The target is a DUF3263 domain-containing protein from Microbacterium.

Target sequence: MPKPTPAQLIDFEKTHWVHDGAKEEAIRRVLGLTPARYYVLLARAVADLEGIRHDALWAARIRRRTERERAA

Starting binder sequence: MAEELLRELARLARGSGPPGRRQYEGLYRFVAQLVEIARFDPIDDPDLLEIALYAYMNRAFPGRSAEVLPILRRAIDVFRALAAEKRRRRQ

The two are predicted to dock like this:
């Protein structure tokens, strides 16, 4: 089976928002991926589609929240 | 580091009722999979793994993502430590 394209990953996410058992089953059966690899590839696909600005904003938001939790 | 995090997730699952148990068991499996990616996969950027984990948590714990943010923080530390370990081995 060929690897899912970025477009396929994004379309799949649009129709499977909540992560439940059905989504996990569909990820394995339809896409041939583990859940972790799905989300890693999805994150990269979104960054590629929206460019460096979007990726930088998401990474910065996650980093700032993590740093606040360490300080607390 | 990774083993301590996974043990804590297992404890959280055991200490939860059935809906929370399934959620924490899922998080356990997901984090274990990310640790394997961090150790053995070329796509192992700690920031990318962090984004992936954050996305999973928002979707697997809807309305409750704040509850699991301390886990995200610890996981990020694990991913960074694993990346640093790989760099030392290559040098």

All structures and binding outcomes here come from computation, not from measurement.

Do the binder substitutions Pro19Glu and Pro70Arg help or hurt?

Result: They help predicted binding, and this variant becomes the current lead. Neither position touches the target steadily, before or after. Replacing helical prolines may steady the binder's helices. The pose shifts: binder Ile51, Tyr54 and Asn58 gain packing on target Thr66, Arg70 and Glu69 respectively, while binder Tyr56 leaves target Tyr39.

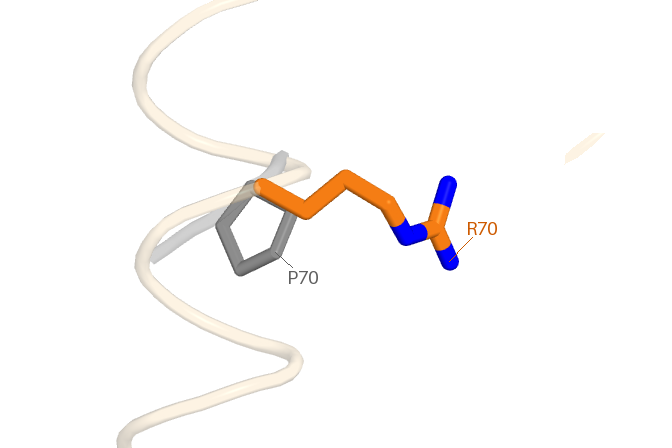
Pro70Arg, with the old binder laid onto the new pose (old side chain gray, new orange; target residues, blue elsewhere, are too distant to draw). The close-ups each come from a single predicted structure, whose polar contacts are dashed; the discussion ignores those that don't recur across predictions.

Is binding to the target preserved in the Phe30Gln, Asp41Arg variant?

Result: No, it is predicted to be greatly reduced, and no reliable pose emerges. In the lead, binder Phe30 rests on target Pro35, Ala36 and Tyr39, and the binder's loop residue Asp41 forms a salt bridge with target Arg37. Glutamine probably suits that nonpolar patch poorly, and arginine would face a like charge.

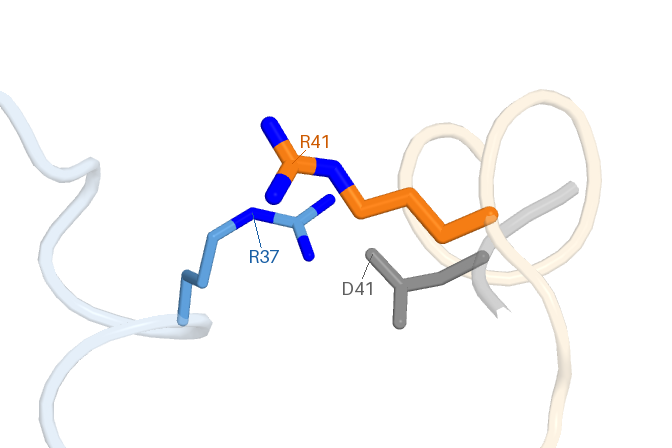
Asp41Arg beside target Arg37, with the variant laid onto the earlier pose.

Would Phe30Leu with Arg59Lys make the binder better?

Result: Probably not; it looks far worse. Binder Leu30 keeps target Pro35 and Ala36 but misses Tyr39. Binder Arg59, in helix 3, formed salt bridges with target Glu13 and Glu69 and a hydrogen bond to Tyr39. Of these, lysine keeps only the Glu13 bridge. Both substitutions conserve general character, so shape and hydrogen-bonding reach may matter here.

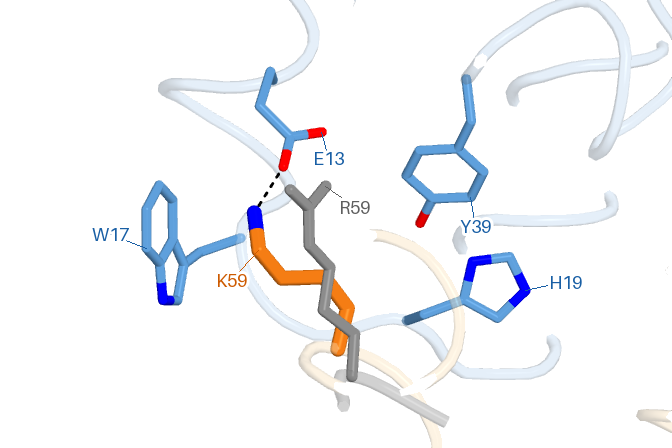
Arg59Lys with target Glu13, Trp17, His19 and Tyr39, the old binder laid onto the new pose.

Is it true that Leu34Ile and Ala52Pro would leave binding unaffected?

Result: No, predicted binding would drop sharply. Binder Ile34 still meets target Ala36, as leucine did. Binder Ala52 sat against target Tyr39 and Val40, whereas proline meets His19 and Tyr39 in a shifted pose. Proline lacks the backbone hydrogen a helix needs, so it may distort helix 3.

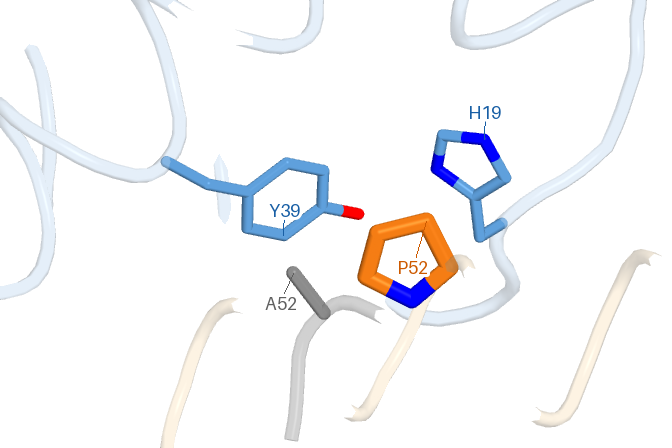
Ala52Pro near target His19 and Tyr39, with the old binder laid onto the new pose.

How does the Ile43Phe, Ala52Gly variant fare against the target compared with the current lead?

Result: It fares worse in the prediction. Phenylalanine at binder loop position 43 contacts target Val40 and Arg44, just as isoleucine did. Binder Gly52 only grazes the surface that alanine covered, and binder Phe30 loses its patch. Removing the methyl group may loosen both the fit and the helix.

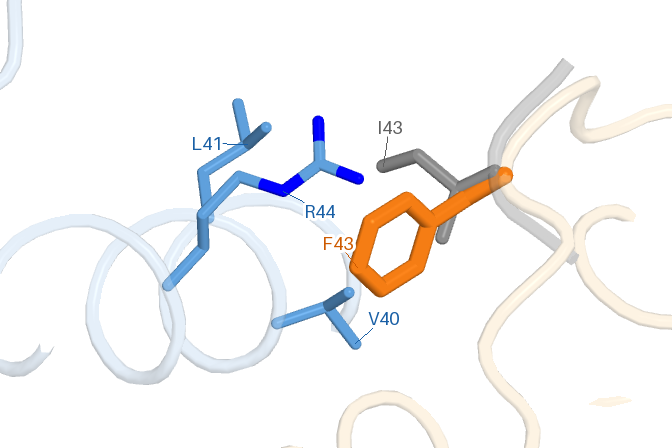
Ile43Phe beside target Val40, Leu41 and Arg44.

Do Leu48Asp and Asn58Lys help or hurt?

Result: They hurt predicted binding. Binder Leu48 lay against target Ala43 and Arg44; aspartate gains a salt bridge to Arg44 but gives up Ala43. Binder Lys58 still touches target Glu69 but lacks asparagine's hydrogen bond to its backbone, and binder Arg59 loses its Glu69 bridge. The new charge pair apparently cannot repay these losses.

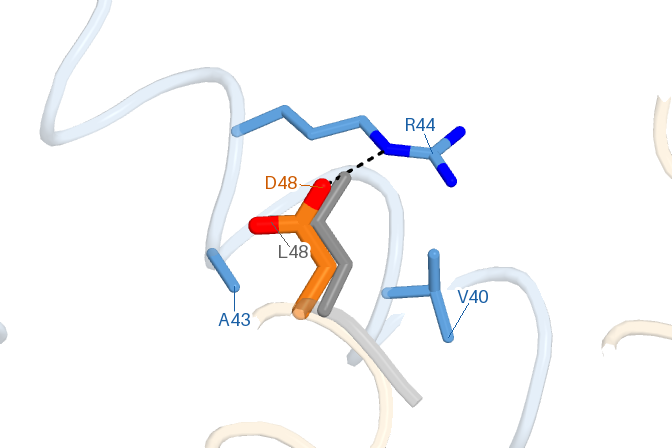
Leu48Asp beside target Val40, Ala43 and Arg44.

Is binding preserved in the Asp41Glu, Arg59Glu variant?

Result: No, the modelled binding is reduced. Binder Glu41 maintains the salt bridge to target Arg37. Binder Glu59 retains only packing on target His19, losing arginine's bridges to Glu13 and Glu69. An acid plausibly sits badly near those glutamates, though the lysine variant fell further, so charge alone cannot explain the results.

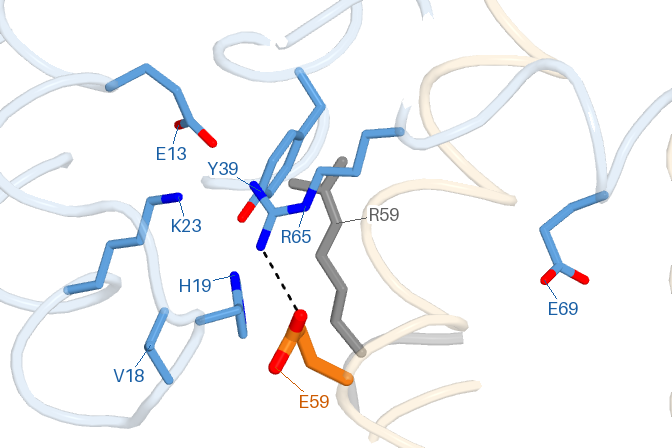
Arg59Glu among target Glu13, Val18, His19, Lys23, Tyr39, Arg65 and Glu69.

Would Phe30Tyr with Glu50Phe make the binder better?

Result: Probably not; it looks much worse, and the model finds no convincing placement. Tyrosine adds a hydroxyl to the binder ring that lay on target Pro35, Ala36 and Tyr39, where it may not fit. Phenylalanine cannot replace binder Glu50's salt bridge to target Arg70. Either could be responsible.

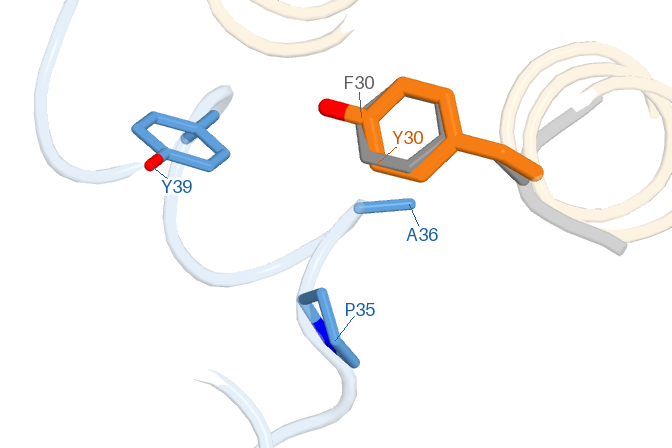
Phe30Tyr beside target Pro35, Ala36 and Tyr39.

Is it true that Tyr56Glu and Arg59Gln would leave binding unaffected?

Result: No, computed binding would fall steeply, leaving the pose uncertain. Binder Tyr56 only brushed target His19 and Glu24, but a glutamate there could repel Glu24. Neutral glutamine at binder position 59 cannot form arginine's salt bridges to target Glu13 and Glu69.

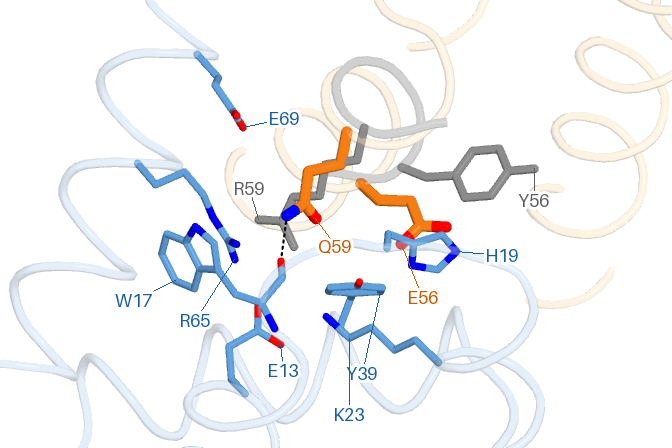
Arg59Gln and Tyr56Glu with target Glu13, Trp17, His19, Lys23, Tyr39, Arg65 and Glu69.

How does the Asp41Glu, Leu48Val variant compare with the current lead?

Result: It is predicted to fare worse. Binder Glu41 again pairs with target Arg37. Binder Val48 touches target Val40 instead of Ala43 and Arg44, suggesting that it lacks leucine's reach. However, both variants carrying Asp41Glu decline, so the longer acid may share the blame.

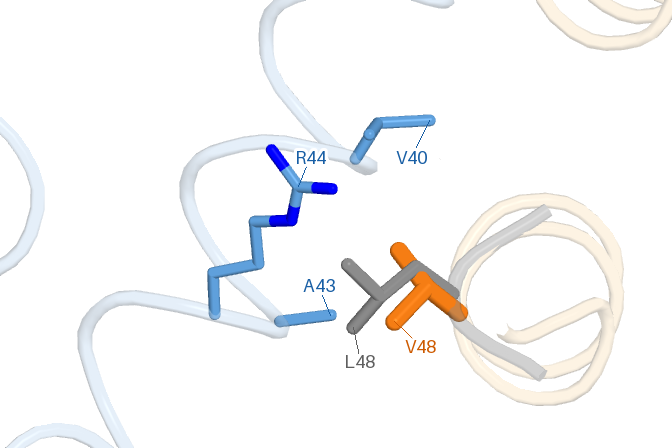
Leu48Val beside target Val40, Ala43 and Arg44.

Do Glu50Ser and Tyr54Leu help or hurt?

Result: They hurt, according to the model. Binder Glu50 paired with target Arg70, and binder Tyr54 lay against target Glu69 and Arg70. Neither replacement makes a lasting contact, and binder Ile51 loses target Thr66. The smaller side chains seem unable to hold this helical stretch of the target.

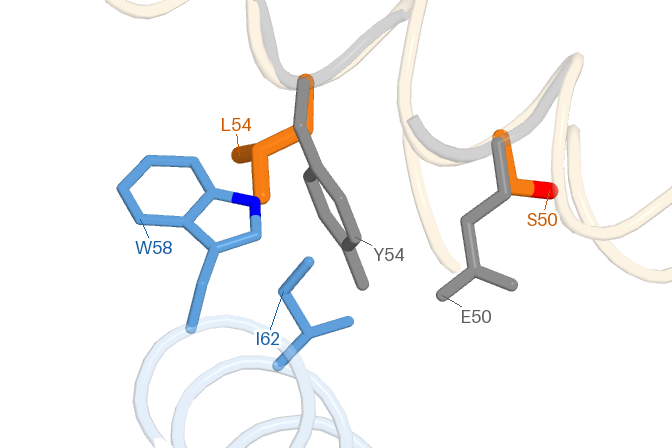
Tyr54Leu and Glu50Ser with target Trp58 and Ile62, the old binder laid onto the new pose.

Is binding preserved in the Leu34Val, Leu48Ile variant?

Result: No, it is expected to be much reduced. Binder Val34 hardly reaches target Ala36, which leucine contacted. Binder Ile48 keeps target Ala43 and Arg44 and adds Val40, while binder Arg59 loses target Arg65 and Glu69. Both replacements branch close to the backbone, which suits helices less well and may cost more than the contacts suggest.

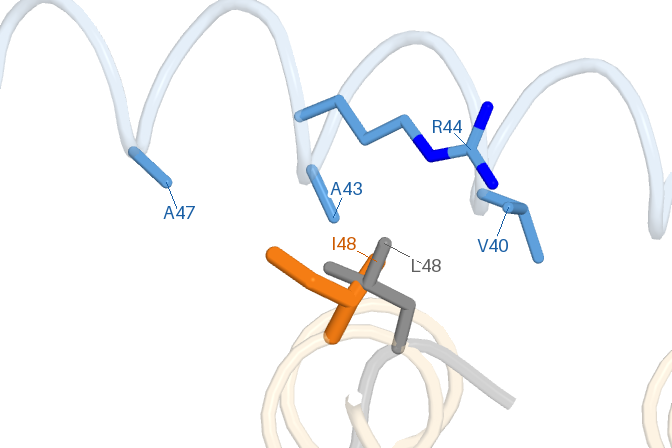
Leu48Ile beside target Val40, Ala43, Arg44 and Ala47.

Would Leu69Gly with Phe79Val make the binder better?

Result: Probably, yes. Predicted binding improves, and both substitutions join the current lead. These positions in binder helix 4 have no steady contact with the target in either design, so the contacts do not explain the gain.

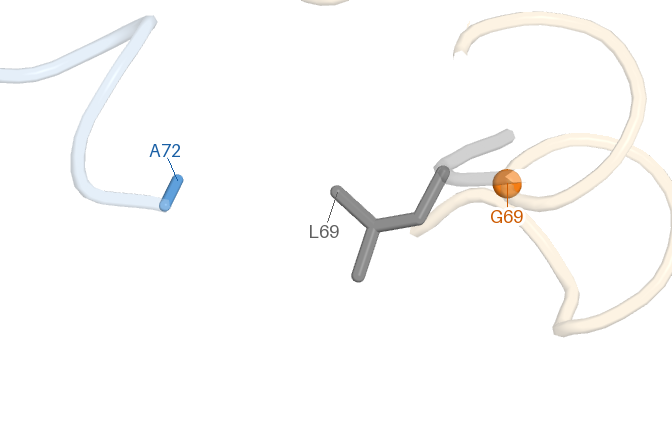
Leu69Gly near target Ala72.

Is it true that Leu34Gln and Glu50Arg would leave binding unaffected?

Result: No, predicted binding would drop a long way, with no trustworthy pose. Glutamine puts a polar group where binder Leu34 covered target Ala36. Arginine at binder position 50 replaces attraction to target Arg70 with likely repulsion. The two effects cannot be separated.

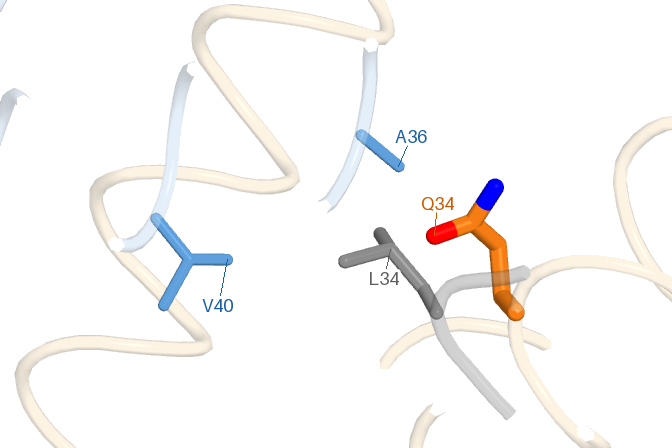
Leu34Gln beside target Ala36 and Val40.

How does the Leu49Lys, Ala55Leu variant fare beside the current lead?

Result: It fares about equally in the model, so the lead stays. Binder position 49 only skims target Val40 with either side chain. Binder Leu55 extends alanine's contact with target Tyr39 to Leu42, Ala43 and Ile62. There seems to be room for a larger nonpolar group, but the pair brings no net gain.

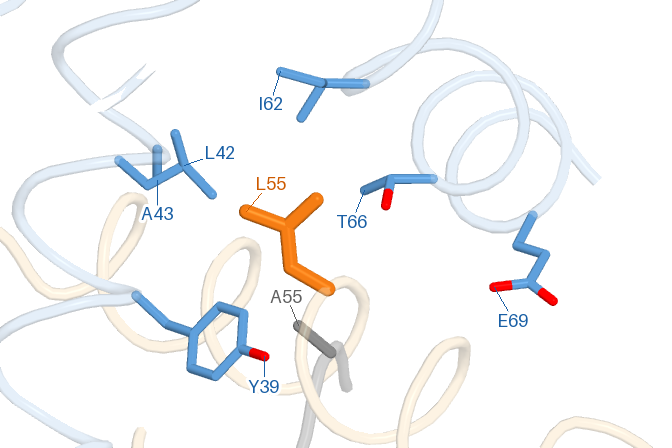
Ala55Leu among target Tyr39, Leu42, Ala43, Ile62, Thr66 and Glu69.

Do Ala52Trp and Arg59Tyr help or hurt?

Result: They hurt predicted binding severely, and the binder has no dependable pose. Tryptophan is probably too bulky for the space binder Ala52 occupies against target Tyr39 and Val40. Tyrosine removes the positive charge through which binder Arg59 paired with target Glu13 and Glu69.

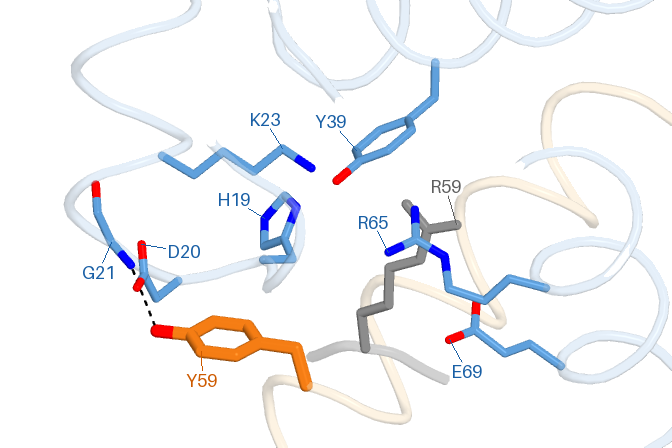
Arg59Tyr among target His19, Asp20, Gly21, Lys23, Tyr39, Arg65 and Glu69.

Is binding preserved in the Gln23Phe, Ala83Leu variant?

Result: It is preserved and greatly improved in the prediction, making this the current lead. Neither binder position, in helices 2 and 4, contacts the target steadily before or after. Elsewhere, binder Asn58 gains a hydrogen bond to target Glu69. Binder Arg59 gains packing on target Trp17 and a backbone hydrogen bond with His19, and moves clear of the like charges on Lys23 and Arg65. The larger nonpolar residues may act indirectly, by bracing the binder's fold.

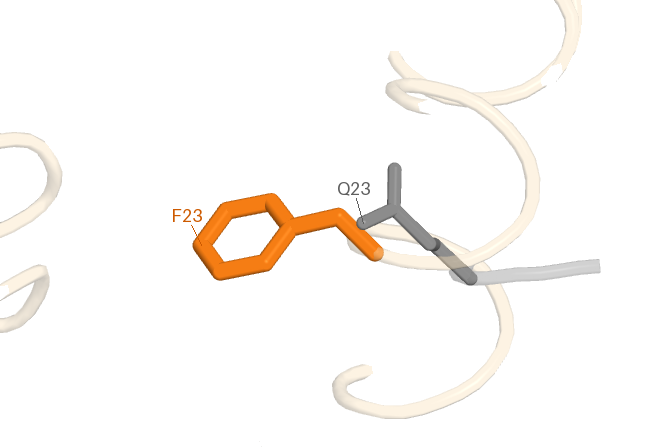
Gln23Phe, with no target residue near enough to draw.

This design is the best overall. It carries Pro19Glu, Gln23Phe, Leu69Gly, Pro70Arg, Phe79Val and Ala83Leu, and is predicted to bind far better than the starting design, with a confidently modelled interface.

Final binder sequence: MAEELLRELARLARGSGPEGRRFYEGLYRFVAQLVEIARFDPIDDPDLLEIALYAYMNRAFPGRSAEVGRILRRAIDVVRALLAEKRRRRQ

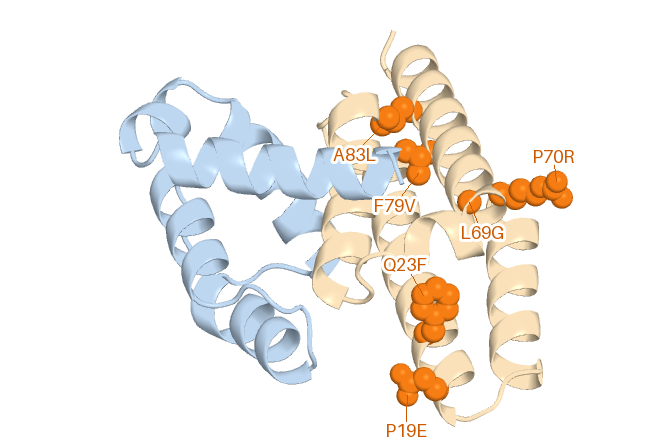
The final complex, with the target pale blue, the binder pale orange and side chains that differ from the start as orange spheres.

Because substitutions came in pairs, individual preferences are inferences. The predictions favor a nonpolar center on the target helix spanning Pro35 to Arg44. On the binder, that means phenylalanine at 30 over target Pro35, Ala36 and Tyr39, leucine at 34 against Ala36, leucine at 48 against Ala43 and Arg44, and a small alanine at 52 against Tyr39 and Val40. Binder position 55 appears to accept alanine or leucine.

Around this center, they favor binder Asp41 opposite target Arg37, binder Glu50 opposite target Arg70, and binder Arg59 reaching target Glu13, Trp17 and His19. Binder Tyr54 supplies a ring against target Glu69 and Arg70, and binder Asn58 hydrogen-bonds to Glu69.

The predictions discourage reversing those charges, placing polar groups in the center, and putting proline, glycine or a bulky ring at position 52. Even conservative swaps at the main contacts appear only in poorer variants. What they favor is keeping these side chains and exploring positions without steady target contact, including helical prolines, since every gain came from such positions.